# A nanobody against an Lrp/AsnC regulator, side chain by side chain

The starting design is a nanobody that sets all three CDR loops against an Lrp/AsnC family transcriptional regulator.

Target: MAEDKTSELTDFETGLLGWLCENNFHTEPWSTQKAAKQFKVKEEDIYEAVAALTRKVPQRIQVFYKNGALHIAAD

Starting nanobody: QVQLQESGGGLVQPGGSLRLSCAASGFKFRLSTMSWVRQAPGEGREWVSYITPFVDTIYYADSVKGRFTIARDNVKNTLYLLMDSLKSDDTAVYYCARHEEPTDDDPDGIGKTVWGQGTQVTVSS

Predicted complex (target, then binder):
């Protein structure tokens, strides 16, 4: 079985994952600006955190492209 | 203002190679999702490859996997498409594209993909 690394998430990564689960970026286009405003961080920090989530909890997050837009689905 | 300028197209024999370049300005290139799109005569546009700022981040169309490589140079703000083992079916105008995300100023921004002018690639013996 693939090992779940949820316990290795930082507080910020945990908060971002929770926020992704509550938001509909599966069907709505992803917005880095919206995420950065939500967490009061730089856009670069959002990109790094999403990258970390895809490494640490790949079963919880999926980044994909649909209809000319980037989308992020999270469970 | 966002600007994209493609170059490097030309006439090449089957089996040959080309490197396309796309010079970019007017946006944060390193943080943008960029793509190559091609349009053959009489066809719709076909997405060839995407590159995003995320780690797990490169898509290739099945028709070009193993032959084409997308890359970016964040120092020169330039997107590349390295094309090897070219076939006649690769003949098309190749466009560089920058994908917009929704923002407060443009909440529907995704419908505003910015395109370059295109560069012609012709594979013919």
């Amino acid at each position: 079985m693939a090992e779940d690394k949820t316990s290795e998430l930082t507080d910020f990564e945990t908060g971002l994952l929770g926020w992704l689960c509550e938001n509909n970026f599966h069907t709505e286009p992803w917005s880095t600006q919206k995420a950065a405003k939500q967490f009061k961080v730089k856009e670069e920090d959002i990109y790094e955190a999403v990258a970390a989530l895809t490494r640490k909890v790949p079963q919880r997050i999926q980044v994909f492209y649909k209809n000319g837009a980037l989308h992020i689905a999270a469970d | 203002q966002v600007q994209l300028q493609e170059s490097g197209g030309g006439l090449v024999q089957p089996g040959g190679s080309l490197r396309l370049s796309c010079a970019a300005s007017g946006f944060k290139f390193r943080l943008s999702t960029m793509s190559w799109v091609r349009q053959a005569p009489g066809e719709g546009r076909e997405w060839v490859s995407y590159i995003t700022p995320f780690v797990d981040t490169i898509y290739y169309a099945d028709s070009v996997k193993g032959r084409f490589t997308i890359a970016r140079d964040n120092v020169k703000n330039t997107l590349y498409l390295l094309m090897d083992s070219l076939k006649s079916d690769d003949t098309a105008v190749y466009y560089c594209a920058r994908h917009e995300e929704p923002t407060d100023d443009d909440p529907d921004g995704i419908g505003k993909t910015v395109w370059g002018q295109g560069t012609q690639v012709t594979v013919s013996s």

Every structure here, and every gain, loss or tie, is computed rather than measured. Numbering is sequential along each chain and follows no antibody scheme.

In CDR1, L31 rests against target E44 and Y47. In CDR2, F54 nestles among target Y47, V50, V63 and L70, where a helix meets the strands. CDR3 supplies polar links: H99 hydrogen-bonds to target Y65, E101 to target T32 and Y47, and D104 forms a salt bridge with target K37. Each round alters the working design, the best one so far.

## CDR2 and CDR3 around target Y47

Q: Can F54->R be regarded as beneficial for engaging the target?

A: No, it is predicted to be detrimental. The phenyl ring sits among largely hydrophobic target side chains, and with arginine the binder cannot be placed reliably. Burying a charge there is probably costly.

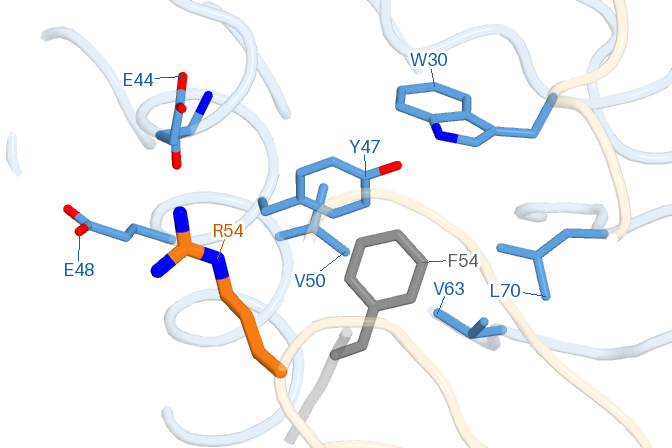
F54->R, overlaid on the earlier pose, with the old side chain gray, the new one orange and target residues including Y47, V50, V63 and L70 blue. These views use one predicted model apiece and draw its polar contacts as dashes; the text follows the consensus of the predictions, so the two can differ.

Q: What does F54->V + P102->E do to the strength of the complex?

A: It is predicted to weaken it, leaving no dependable pose. Valine may be too short to replace the ring, while glutamate puts a charge where proline meets target P29 and S31. Either could be responsible.

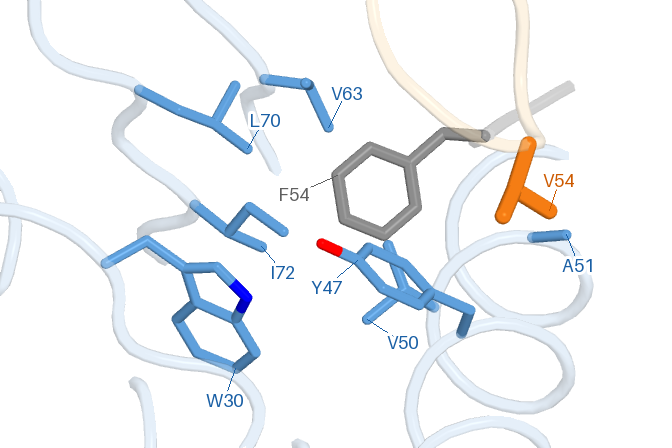
F54->V among target Y47, V50, V63 and L70.

Q: Does E101->F + T103->S make a better or a worse binder?

A: A worse one, by prediction, with an uncertain placement. Phenylalanine cannot reproduce the glutamate's hydrogen bonds to target T32 and Y47, and serine trims the side chain lying against target Q33. The starting design stays.

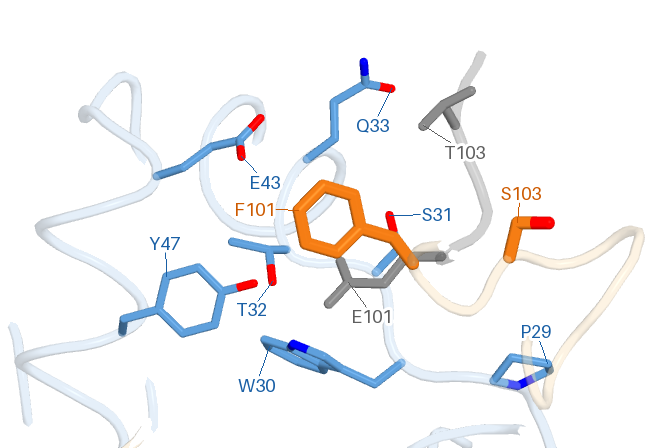
E101->F + T103->S, overlaid on the earlier pose, near target T32, Q33 and Y47.

Q: Is T52->I + D108->S beneficial for engagement?

A: Yes, a benefit is predicted, and both enter the working design. T52 only grazes target L70, whereas I52 settles against both V63 and L70. Position 108 has no lasting contact either way, so better hydrophobic packing is the likely explanation, though neither substitution is tested alone.

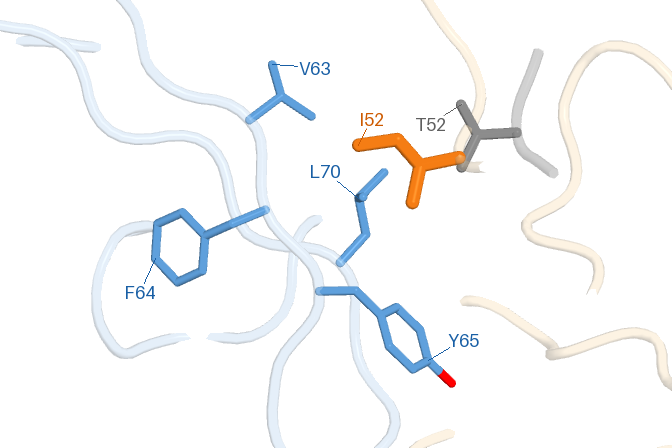
T52->I beside target V63, F64, Y65 and L70.

Q: How does F54->I + I110->L affect the strength of the complex?

A: It is expected to weaken it. Beforehand, F54 touches target Y47, V50 and L70, and I110 lies on target G68 and A69; afterwards, the pose is unresolved. Both replacements are hydrophobic, suggesting that shape matters in at least one site.

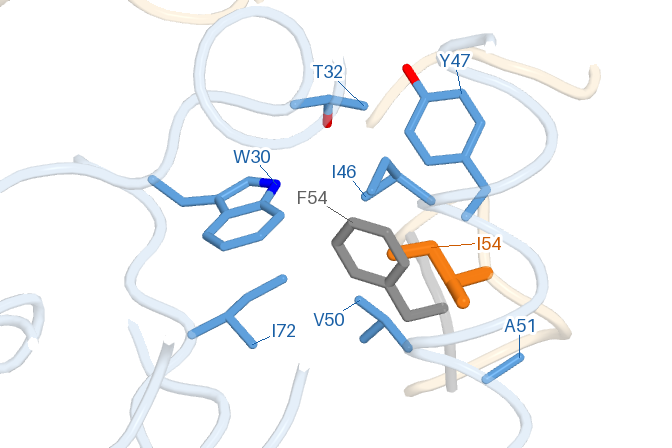
F54->I near target Y47, V50, A51 and I72.

## CDR1 and the target helix

Q: Is the binder better or worse with R30->F + L31->W?

A: Better, in the prediction, and both are kept. F30 gives up the arginine's contact with target Y47 and salt bridge to E48. However, W31 spreads over target E44, Y47 and E48, where leucine at this stage reaches only Y47, and the broad ring plausibly outweighs the loss. Elsewhere, F54 gains target I72 and V55 gains target V63, while P102 loses its backbone hydrogen bond to target S31.

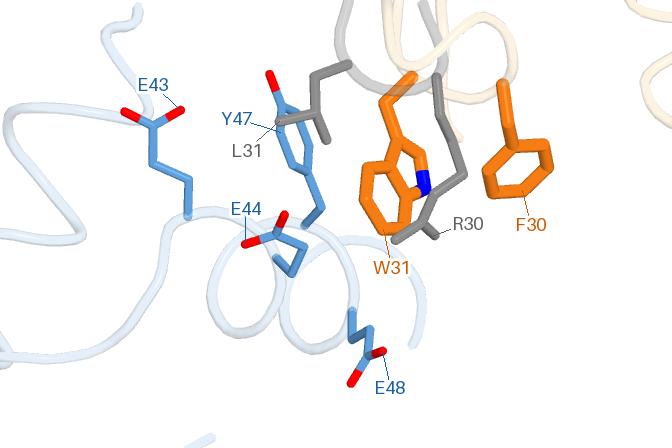
R30->F + L31->W facing target E44, Y47 and E48.

Q: Can W31->L + P102->I be considered beneficial?

A: No, it is computed to be detrimental. Leucine touches target T32 and Y47 but lets go of E44 and E48. I102 contacts target P29 and restores the backbone bond to S31, apparently too little to compensate.

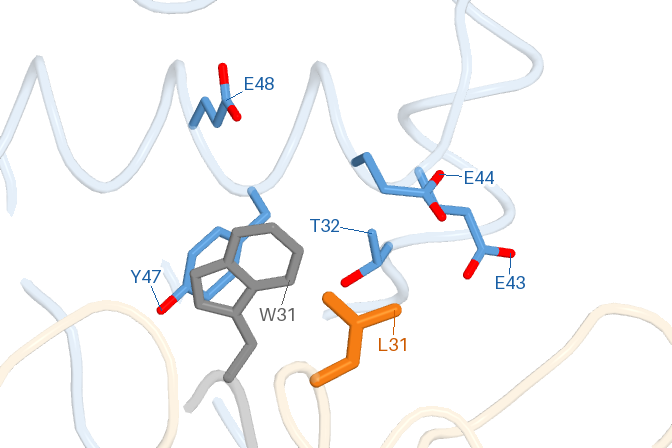
W31->L near target T32, E44, Y47 and E48.

## The target strands and the rim

Q: What does T57->N do to the strength of the complex?

A: It weakens the modelled complex. Threonine has no stable partner, and asparagine merely brushes target V63. H99 and P102 gain hydrogen bonds while W31 loses target E48, so the contacts offer no clear explanation.

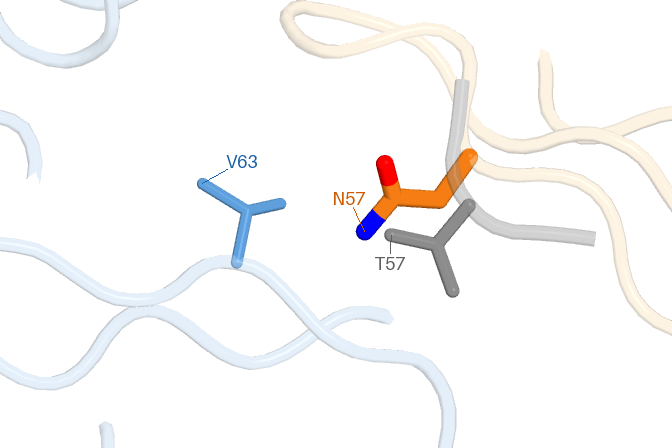
T57->N beside target V63.

Q: Does V55->I + T103->D give a better or a worse binder?

A: A far worse one is predicted, with no trustworthy pose. V55 fits against target T54 and V63, where isoleucine might be crowded. T103 only skims target Q33, but aspartate adds charge to an already acidic loop. Their effects cannot be separated.

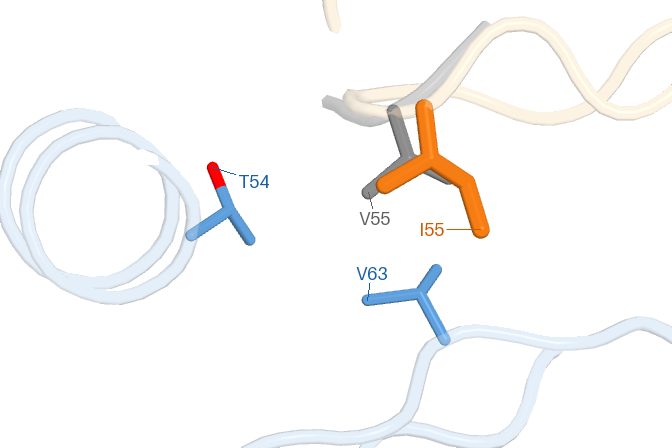
V55->I next to target T54 and V63.

Q: Does K28->N + G109->Y benefit engagement?

A: No, the predicted effect is detrimental. Asparagine drops the lysine's salt bridge to target E44, and Y109 makes only glancing contact with target P29, G68 and A69. The lost charge pair may outweigh contacts gained by P102 and T103.

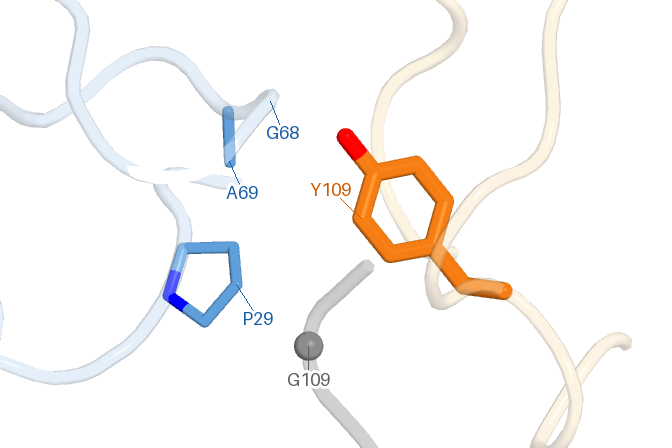
G109->Y near target P29, G68 and A69, with the old binder overlaid on the new pose.

Q: What does P53->I do to the complex?

A: It is predicted to strengthen it, and joins the working design. Proline touches target L70, yet isoleucine has no persistent contact. Instead, F54 trades target A51 and I72 for L70, V55 gains target V50, I110 gains target G68, and W31 loses target E48. Removing proline's backbone constraint may let the loop settle differently.

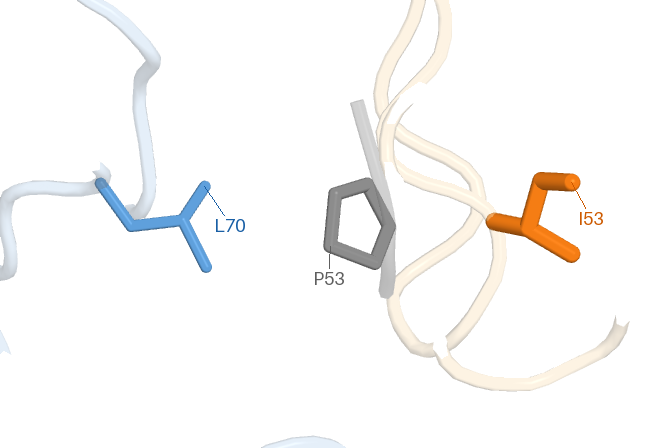
P53->I near target L70.

Q: Does K112->R make the binder better or worse?

A: Neither; predicted binding stays comparable. The charge is preserved and neither side chain holds on to the target. K112 remains.

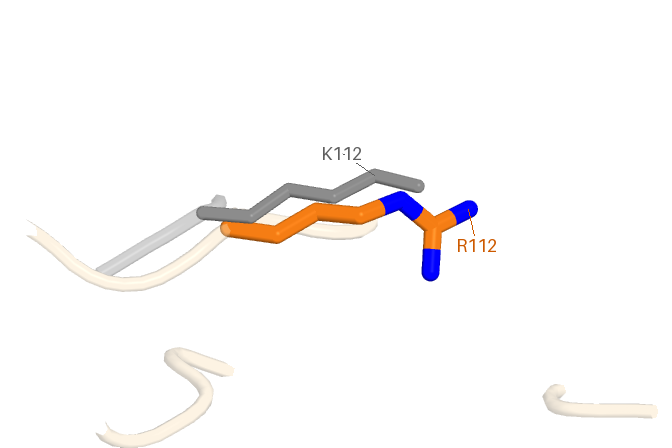
K112->R, with no target residue close enough to draw.

Q: Can F30->H + T57->N be regarded as beneficial?

A: Yes, it is predicted to help, and both carry forward. N57 hydrogen-bonds to the backbone of target V63, which threonine only brushes, while position 30 stays unengaged. F54 loses target L70, V55 loses target V50, and G111 loses a backbone bond to target G68. T57->N alone fares worse in its earlier round, so the difference may lie with H30, the intervening I53, or both.

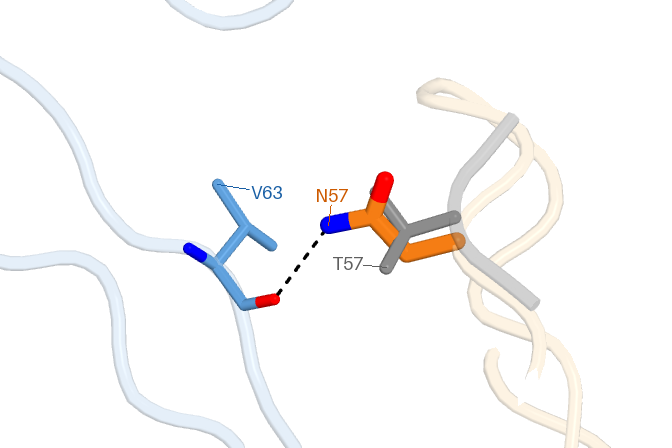
T57->N alongside target V63.

## The central contacts at target Y47 and Y65

Q: What does I52->T + T103->N do to the strength of the complex?

A: It is predicted to weaken it greatly, and no convincing pose emerges. I52 lies against target V63, F64 and L70, while T103 hardly reaches target Q33. A smaller, polar residue on that hydrophobic patch is the likelier culprit, though this round does not isolate it.

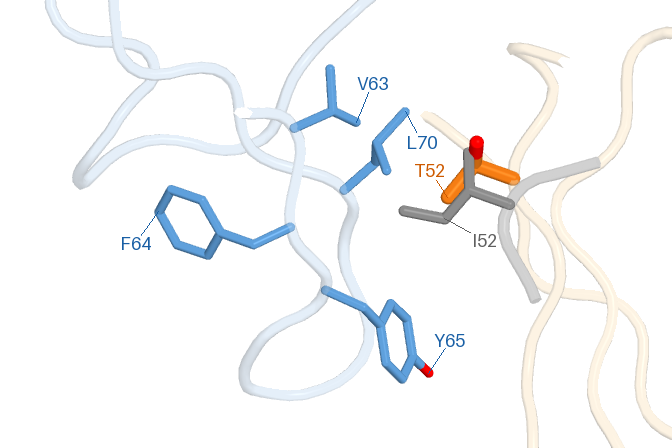
I52->T against target V63, F64, Y65 and L70.

Q: Is the binder better or worse after W31->M + Y50->W?

A: Far worse, by prediction. M31 still meets target E44 and Y47, and F54 gains target L70 and I72. W50 stays against target Y65 but loses the tyrosine's hydrogen bond to its backbone. The missing hydroxyl, the missing ring at 31, or both could account for the drop.

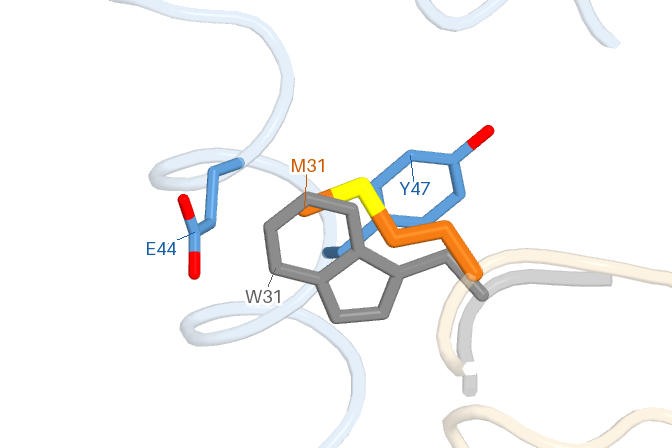
W31->M beside target E44 and Y47.

Q: Is W31->H + F54->I beneficial for engagement?

A: No, it is predicted to be strongly detrimental. H31 retains target E44 and Y47 with a smaller ring, while I54 keeps target Y47 but loses V50. Shrinking both side chains probably leaves the helix poorly covered.

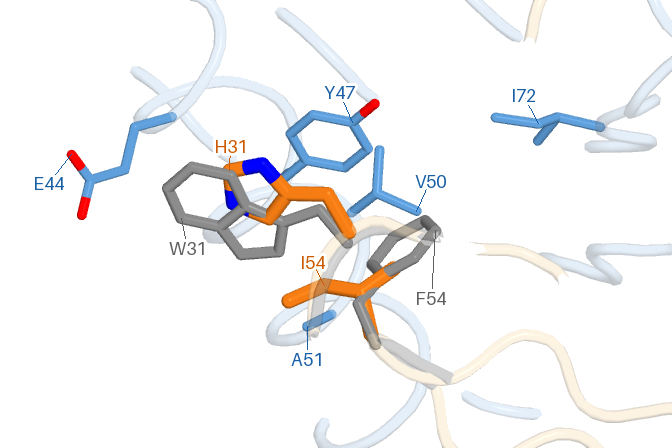
W31->H + F54->I near target E44, Y47 and V50.

Q: How does N57->F + E101->F change the strength of the complex?

A: It sharply weakens the modelled complex. The hydrogen bonds to target V63, T32 and Y47 disappear, as does the bridge from D104 to target K37. F101 finds target Y65, G68, A69 and L70, but this packing seems a poor exchange for the polar links.

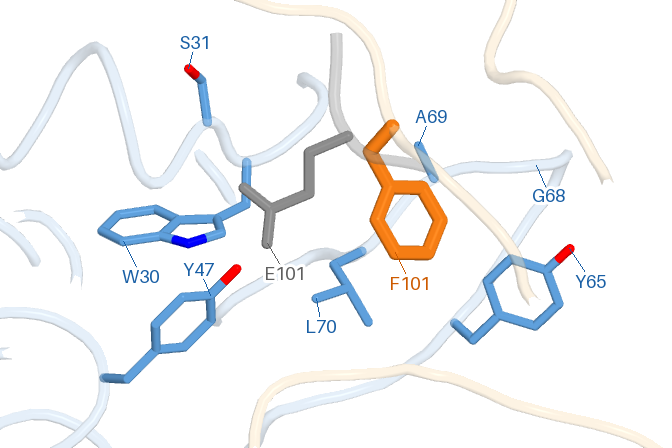
E101->F with target Y47, Y65, G68, A69 and L70.

## The whole interface

The best design is the one reached with F30->H + T57->N. Relative to the start it carries R30->H + L31->W + T52->I + P53->I + T57->N + D108->S, and it is predicted to be a far better binder, with a confidently modelled interface.

Final nanobody: QVQLQESGGGLVQPGGSLRLSCAASGFKFHWSTMSWVRQAPGEGREWVSYIIIFVDNIYYADSVKGRFTIARDNVKNTLYLLMDSLKSDDTAVYYCARHEEPTDDDPSGIGKTVWGQGTQVTVSS

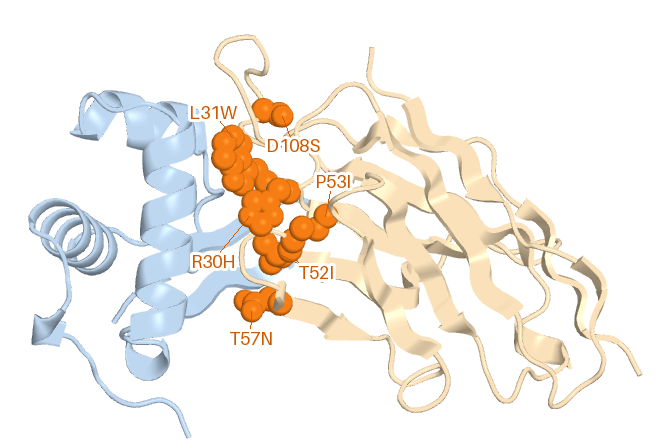
The final complex, with the target pale blue, the binder pale orange and side chains that differ from the start as orange spheres.

The predictions favor large aromatics on the target helix, W31 over target E44 and Y47 and F54 over target Y47 and V50. They also favor aliphatic side chains nearby, I52 on target V63, F64 and L70 and V55 on target A51, T54 and V63. Isoleucine is preferred to proline at binder position 53, probably for indirect reasons.

Around this core, the favored design keeps matched polar partners: K28 with target E44, D104 with target K37, E101 with target T32 and Y47, and Y50 and H99 with target Y65. N57 bonds to the backbone of target V63, though its value appears to depend on context.

The predictions argue against arginine at 54 and, on evidence from paired substitutions, against shrinking 31, 52 or 54, removing the charge at 28, or trading hydrogen bonds at 50, 57 and 101 for aromatic bulk.